Client: How does a small helical binder cover a surface where leucines and tyrosines lie among amides, arginines and glutamates, without burying a charge unpaired? The target is a DUF7674 family protein from Sphingobacterium, possibly just one domain of it.

Target sequence: MKKLNYVRASYYIAQHFSAIRMEVKQLRRQRNFAGVLQALINHLRELQTLGDLDLISRHLNYLGRIHAKGNAYVQYLMENLFVRSLRSFQRLVSPEAWQELYRKMPKLFIAVYEKQINEQRIQII

Starting minibinder, 75 residues: SSDSEEEIIEILERLMQSLIRQIAQIFDSLDEAIDASGSNNKEIEARYRKPIGILDKYIHRFNDALEELEDDDDD

This is the structural model for those sequences.
Amino acid sequence: MKKLNYVRASYYIAQHFSAIRMEVKQLRRQRNFAGVLQALINHLRELQTLGDLDLISRHLNYLGRIHAKGNAYVQYLMENLFVRSLRSFQRLVSPEAWQELYRKMPKLFIAVYEKQINEQRIQII
Amino acid sequence: SSDSEEEIIEILERLMQSLIRQIAQIFDSLDEAIDASGSNNKEIEARYRKPIGILDKYIHRFNDALEELEDDDDD
């Protein structure tokens, strides 16, 4: 089975996320996948200020599919940059909104998120 | 594989992890800068894109080197 490299992952992201499509296309041309992930996080931050939790949930599930099909590089960056950033996103939403998003979130994202929180606690102790 | 190849693989993995942690810290700094400004600032985002891209470029080089060492075939 052929896995997505960062060029193809960025292509599909640009097609799905119309509001940031041109920004993602530029970052793809610059071979800056970490920058694409930053743009995604900033876009979700904008969407939560508008209160569109259903759209955020659909975007998270789409990104879960990109992650699942990605090669090791794509998965590694998405886990350590995008999923890791959900901690700061959690602080921006109400507990009720977070619970709703968390309930609908991709299972692999939840597993990675909880593992990162647990590892951070161990390192602090 | 040889012992020296295993050592090189471990070094490259550690370097990649370190670069990714640095990018994560840049993400944290960007969040703080946006929060301090109190608005969505495309200018602030743009300032952080170049350092992120530079670090990601090195991650690509280390990943390519890892693939060559781990995929030591006749291609």

Consultant: It lays two helices against the site. The first puts binder Ile20, Ile23 and Phe27 around target Leu81, with aspartates facing target Arg45 and Arg84. The second stretches from target Glu23 to Tyr73. Every structure and outcome here is computed, and none is measured. All edits are to the binder; each candidate starts from the running best, and its edits carry forward only if it does better.

Client: What comes of p.Leu30Asn with p.Asn63Glu?

Consultant: Predicted binding is much weaker. In the starting design, binder Leu30 rests against target Gln38, and binder Asn63 against target Tyr73. The candidate has no reliable bound arrangement, so I can only infer a cost from losing nonpolar surface or putting a charge beside the ring.

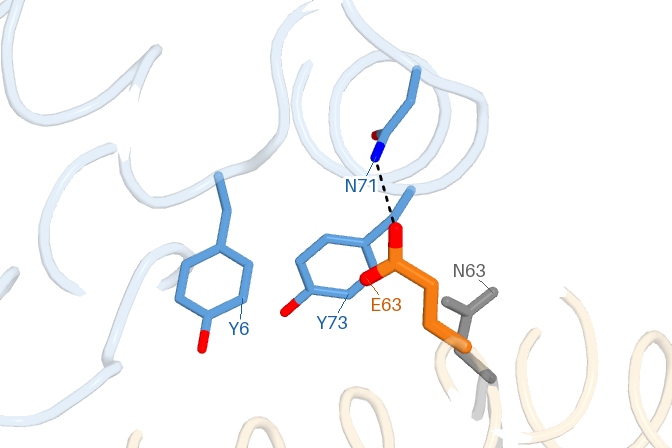
The p.Asn63Glu edit, with the old side chain gray, the new one orange, and target Tyr6, Asn71 and Tyr73 blue. These views use one predicted model apiece and draw its polar contacts as dashes; only those that persist from model to model count as bonds in the text.

Client: And p.Ile23Leu with p.Arg49His?

Consultant: The modelled interface deteriorates. Binder Ile23 normally touches target Ala34 and Leu81, while binder Arg49 forms a salt bridge with target Glu23 and a hydrogen bond to Gln38. The new contacts are uncertain, but leucine branches differently, and histidine, shorter and mostly neutral, probably cannot stand in for arginine.

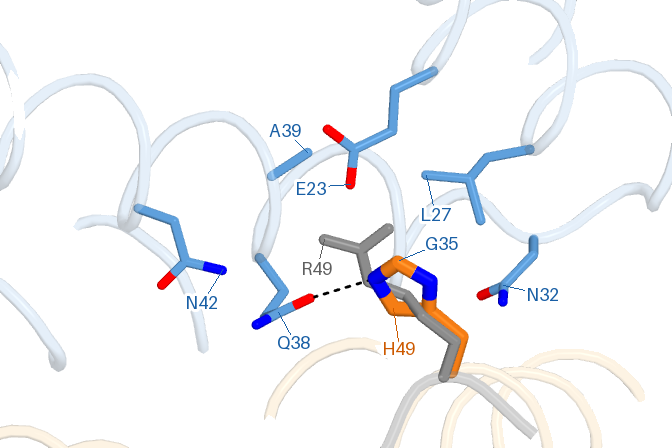
The p.Arg49His edit near target Glu23, Leu27 and Gln38.

Client: What about p.Phe27Leu with p.Ile52Thr?

Consultant: Predicted affinity decreases sharply, and no dependable placement emerges. Binder Phe27 lies against target Leu37, Gln38 and Leu81; binder Ile52 meets target Ala34 and Gln38 from the second helix. Both replacements are smaller, and threonine is polar, so this patch may be left poorly covered.

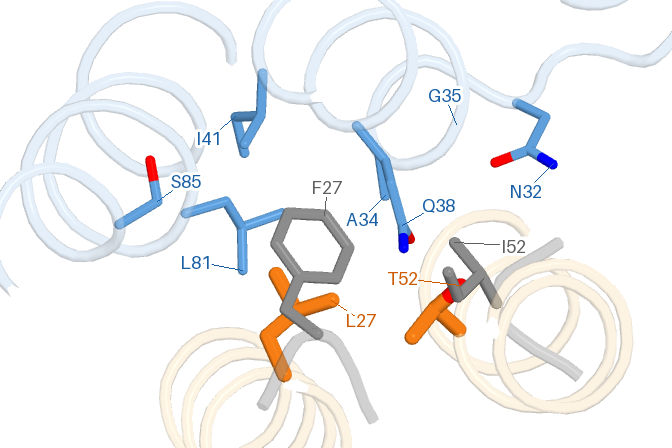
The p.Phe27Leu and p.Ile52Thr edits with target Ala34, Gln38 and Leu81.

Client: How does p.Gln17Phe fare with p.Lys42Glu?

Consultant: The pair is predicted to weaken binding greatly. Binder Gln17 only grazes target Tyr76, and binder Lys42 pairs with target Glu23. Reversing that charge could cause repulsion, or the new ring could fit badly; the candidate's position is too uncertain to tell.

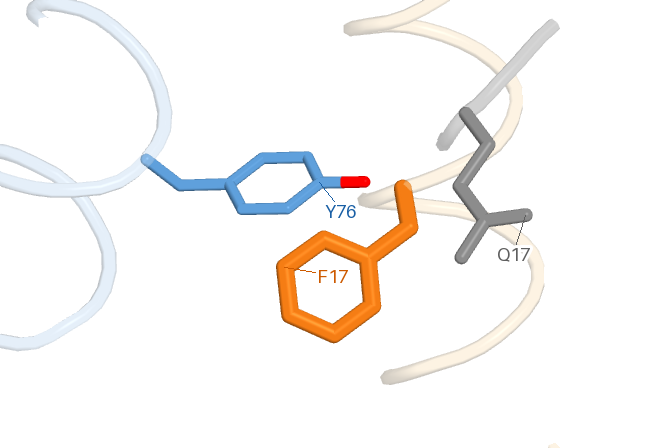
The p.Gln17Phe edit beside target Tyr76.

Client: Suppose p.Phe27Leu comes with p.Asn40Lys?

Consultant: Predicted binding is again far weaker, with no trustworthy complex. Binder Asn40 sits in a loop without a lasting target contact, so suspicion falls on losing the phenyl ring against target Leu37, Gln38 and Leu81. The added positive charge could still contribute.

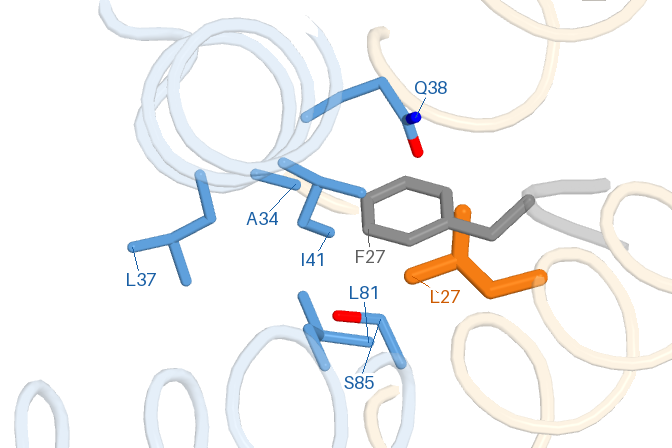
The p.Phe27Leu edit among target Leu37, Gln38, Ile41 and Leu81.

Client: And p.Ile23Asn with p.Phe27Ser?

Consultant: The modelled interface deteriorates severely. Both original side chains shelter target Leu81. Their replacements cannot be placed with confidence, but small polar groups would be expected to cover a leucine poorly and to resist giving up their surrounding water.

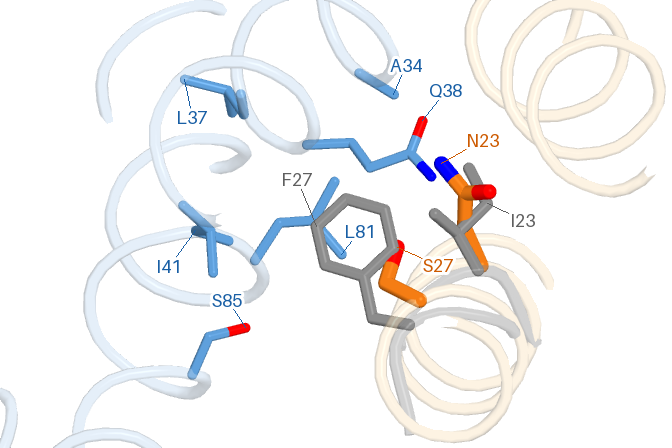
The p.Phe27Ser and p.Ile23Asn edits overlaid on the earlier design's pose, near target Ala34, Leu37 and Leu81.

Client: What happens with p.Ile34Val and p.Arg49Lys?

Consultant: There is a large decrease in predicted affinity, and the bound geometry is unresolved. Binder Ile34 hardly reaches target Asn42 and Arg45. Lysine keeps the charge of binder Arg49 but lacks its flat guanidinium group, which may be what lets it engage target Glu23 and Gln38 together. Neither edit is isolated, though.

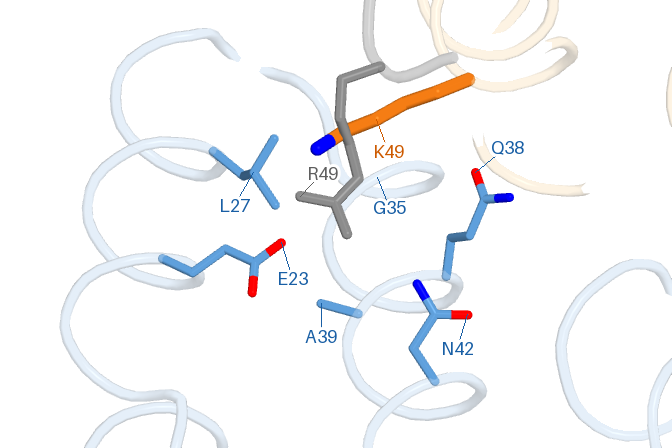
The p.Arg49Lys edit with target Glu23, Leu27 and Gln38.

Client: How about p.Asp31Glu with p.His60Val?

Consultant: Predicted binding is weaker. Binder Asp31 pairs with target Arg45 and hydrogen-bonds to Ser88. Binder His60 nestles against target Tyr6 and Tyr73, hydrogen-bonding to the latter and to the target's Arg31 backbone. Glutamate keeps the charge, whereas valine's side chain cannot hydrogen-bond. That may be the cost, although no reliable structure confirms it.

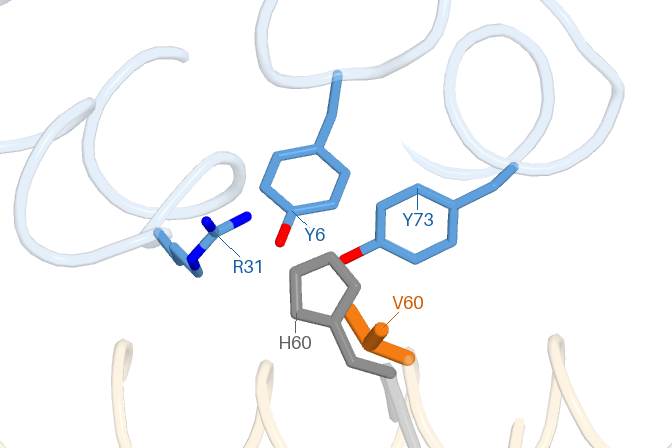
The p.His60Val edit near target Tyr6, Arg31 and Tyr73.

Client: What do p.Leu30Lys and p.Ile52Met do?

Consultant: They are predicted to weaken binding substantially. Binder Leu30 and Ile52 both press on target Gln38. Their replacements are more flexible and one is charged, which might unsettle the packing, but where they would lie is unclear.

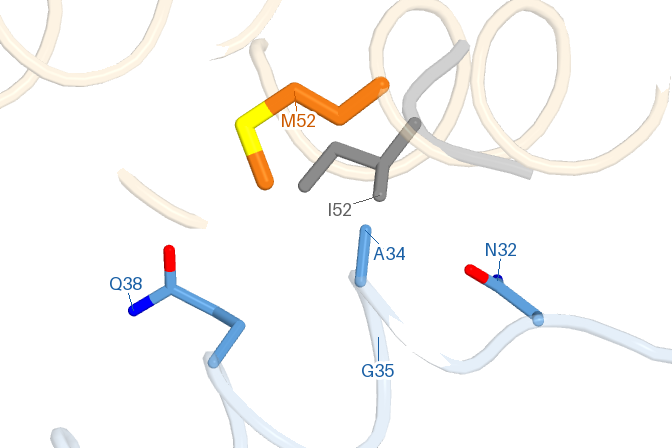
The p.Ile52Met edit with target Asn32, Ala34, Gly35 and Gln38.

Client: And p.Asp28Tyr with p.Asp35Asn?

Consultant: The modelled interface deteriorates badly, leaving no credible arrangement. Binder Asp28 and Asp35 form salt bridges with target Arg84 and Arg45, respectively. Neutral replacements presumably deprive those arginines of charge partners, even though asparagine nearly preserves aspartate's shape.

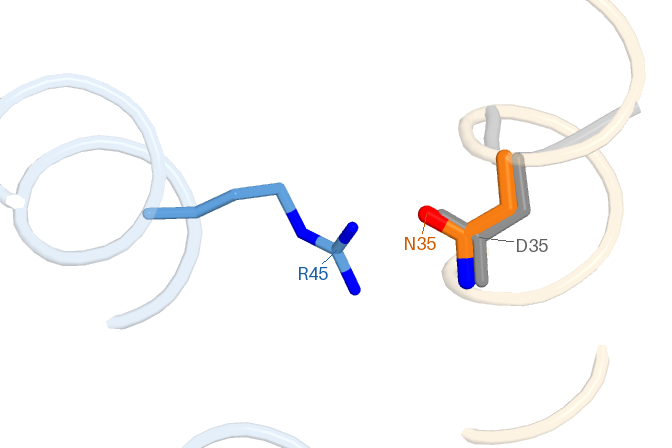
The p.Asp35Asn edit superimposed on the earlier design's pose, beside target Arg45.

Client: What about p.Gln17His with p.Asp28Glu?

Consultant: Predicted affinity decreases. Glutamate retains the charge that binder Asp28 offers target Arg84, so its extra length may be awkward. Alternatively, histidine may suit the edge near target Tyr76 less well than glutamine. Without a firm placement, the contacts cannot decide this.

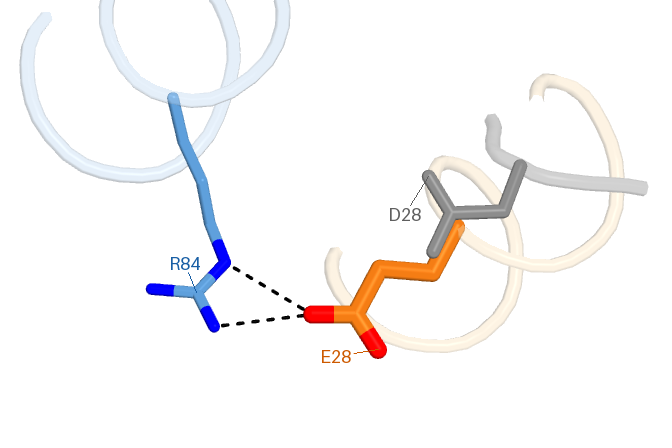
The p.Asp28Glu edit beside target Arg84.

Client: How does the candidate with p.Ile23Gln and p.Asp31Leu do?

Consultant: Its predicted binding is weaker, so the starting design remains the running best. An amide replaces the hydrocarbon against target Ala34 and Leu81, while a hydrocarbon replaces the acid facing target Arg45 and Ser88. Either looks like a chemical mismatch, though the new contacts are undetermined.

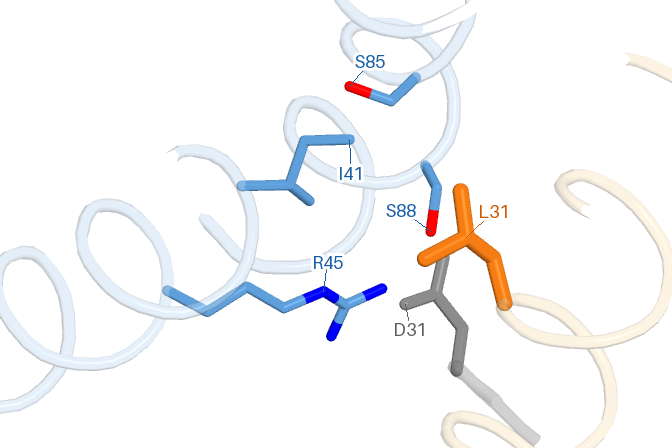
The p.Asp31Leu edit near target Ile41, Arg45, Ser85 and Ser88.

Client: And p.Glu45Met with p.Gly53Phe?

Consultant: The modelled interface improves greatly, and this candidate becomes the running best. Binder Glu45 sits close to target Glu23 and Glu46; methionine removes that meeting of like charges while still touching target Asn42. Binder Gly53 scarcely reaches target Asn32, whereas phenylalanine lies against both Gln30 and Asn32. Less repulsion and added packing probably help, but I cannot divide the credit.

Elsewhere, binder Met16 gains contact with target Tyr73, and binder Asp56 gains target Asn32 while losing its hydrogen bond to Tyr73. Binder Phe27 and Arg49 lose touch with target Leu37 and Leu27, respectively.

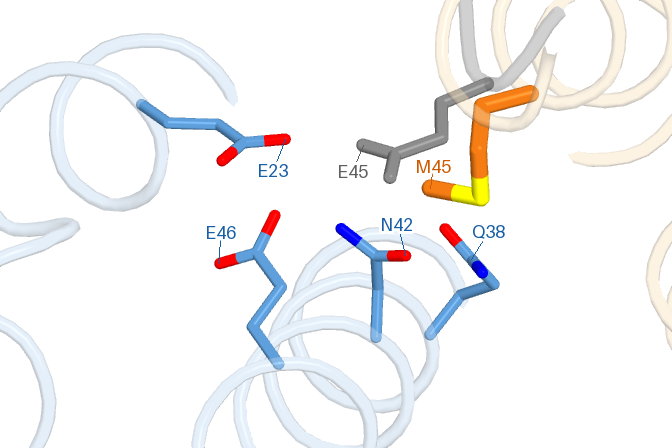
The p.Glu45Met edit with target Glu23, Gln38, Asn42 and Glu46.

Client: From there, what follows p.Ile20Leu with p.Phe53Tyr?

Consultant: Predicted affinity decreases steeply. Binder Ile20 fits against target Tyr76, Leu77 and Leu81, and binder Phe53 against target Gln30 and Asn32. Shifting a branch or adding a hydroxyl might disturb a close fit, but the complex is too uncertain to show which.

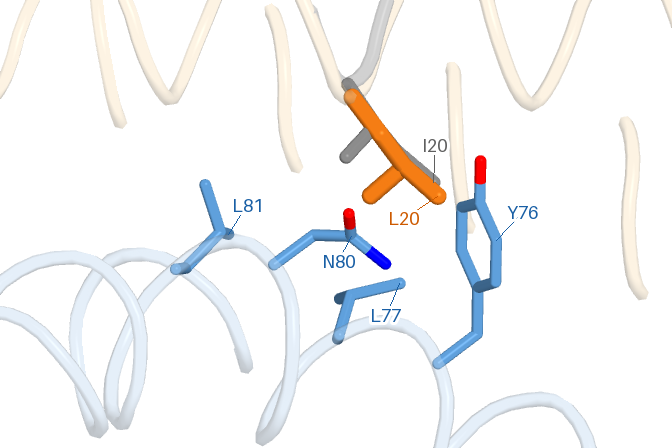
The p.Ile20Leu edit laid over the earlier design's pose, with target Tyr76, Leu77, Asn80 and Leu81.

Client: What if p.Phe53Tyr accompanies p.Met45Phe?

Consultant: Predicted binding is much weaker. Binder Phe45 keeps methionine's contact with target Asn42 and adds packing and a backbone hydrogen bond to Gln38. Binder Tyr53 still meets target Gln30 and Asn32, and binder Arg49 regains target Leu27. However, binder Asp35 loses its salt bridge to target Arg45. That loss may matter, as may the hydroxyl shared with the previous candidate, but the contacts do not readily explain so large a drop.

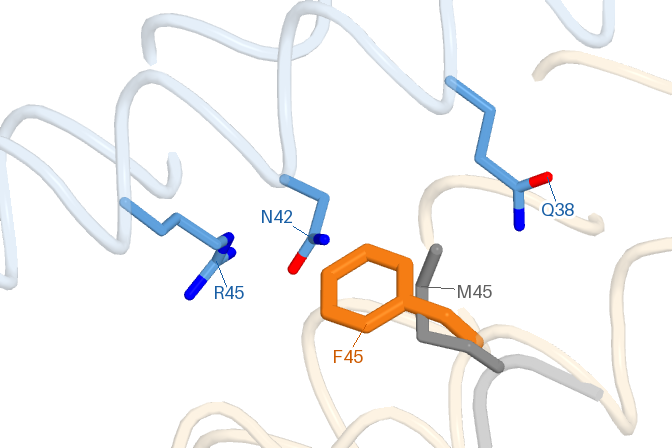
The p.Met45Phe edit near target Gln38, Asn42 and Arg45.

Client: How about p.Phe53Gln with p.Glu67Gln?

Consultant: The modelled interface deteriorates markedly. Binder Gln53 holds on to target Asn32 but not Gln30, and binder Gln67 lacks the hydrogen bond that glutamate makes to target Asn71. Binder Met16 also leaves target Tyr73, although binder Asp56 recovers its hydrogen bond there. A broad ring plausibly covers the target's amides better than glutamine does, but the lost acid may count too.

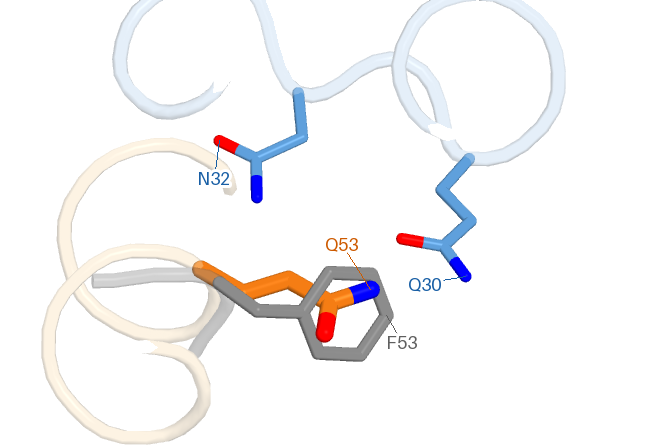
The p.Phe53Gln edit beside target Gln30 and Asn32.

Client: And p.Gln17Phe with p.Ala24Val?

Consultant: These are predicted to weaken binding greatly, and the running best stands. In it, binder Gln17 leans on target Tyr76, while binder Ala24 touches target Arg84 and makes a backbone hydrogen bond with it. Valine might crowd that approach, and phenylalanine at binder position 17 also appears in an earlier setback. No dependable structure separates these explanations.

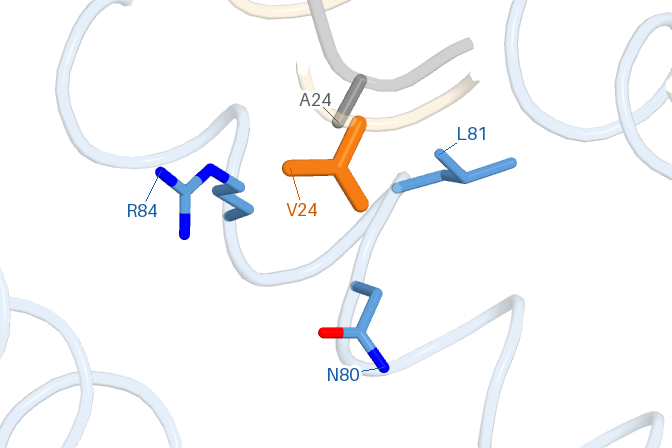
The p.Ala24Val edit with target Asn80, Leu81 and Arg84.

Client: What comes of p.Asp31Glu with p.Lys42Ala?

Consultant: Predicted affinity increases, making this the running best. Binder Asp31 has a salt bridge to target Arg45 and a hydrogen bond to Ser88. Glutamate instead rests against that arginine and hydrogen-bonds to target Ser85 as well as Ser88, so its longer reach may help. Binder Lys42 has no persistent target contact by this stage, nor does alanine, though an indirect effect is possible. The earlier setback with p.Asp31Glu may therefore reflect its partner, p.His60Val, or the different background.

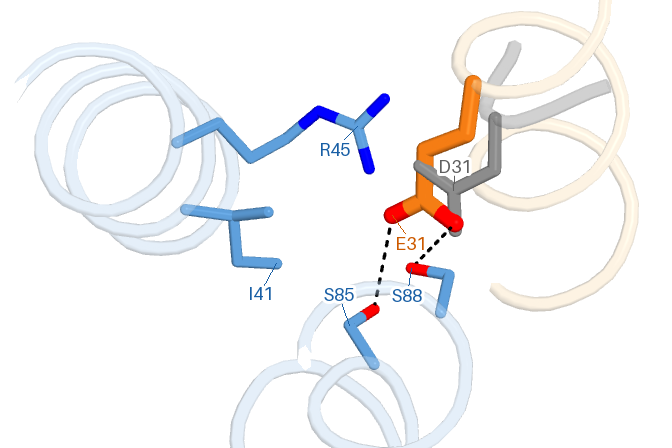
The p.Asp31Glu edit among target Ile41, Arg45, Ser85 and Ser88.

Client: Which design is best overall?

Consultant: The one carrying p.Asp31Glu, p.Lys42Ala, p.Glu45Met and p.Gly53Phe. Its predicted binding is much stronger than the starting design's, and its interface is modelled with confidence.

Final sequence: SSDSEEEIIEILERLMQSLIRQIAQIFDSLEEAIDASGSNNAEIMARYRKPIFILDKYIHRFNDALEELEDDDDD

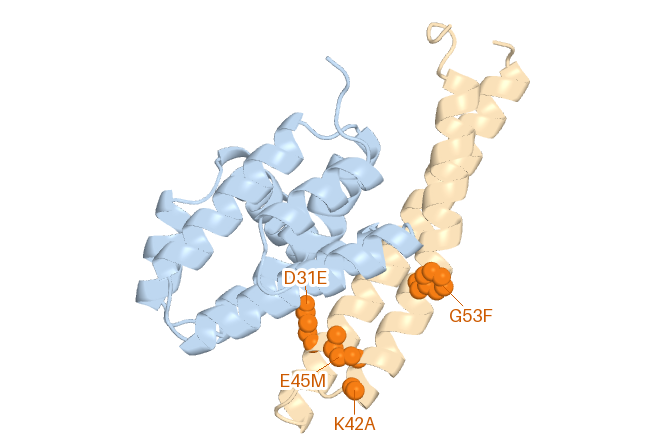
The whole final complex, with the target pale blue, the binder pale orange, and side chains that differ from the start as orange spheres.

Client: So what does this target want from a binder?

Consultant: The predictions favor a nonpolar center with well-matched polar groups around it, though paired edits make each position's preference an inference. On the binder's first helix, that means Ile20, Ile23 and aromatic Phe27 around target Leu81, with binder Leu30 against target Gln38. Target Arg84 is met by the binder's small Ala24 and acidic Asp28. Binder Asp35 pairs with target Arg45, and binder Glu31 reaches target Ser85 and Ser88.

On the second helix, they favor uncharged Met45 near the target's glutamates, binder Arg49 spanning target Glu23 and Gln38, binder Ile52 on target Ala34, and binder Phe53 over target Gln30 and Asn32. Binder Asp56 and His60 supply hydrogen bonds to the target's backbone.

They disfavor candidates that shrink the nonpolar center or make it polar, neutralize the acids facing the target's arginines, or leave an acid beside its glutamates. Even close substitutes call for care: the candidates with Leu20, Lys49 or Tyr53 in the binder all have far weaker predicted binding.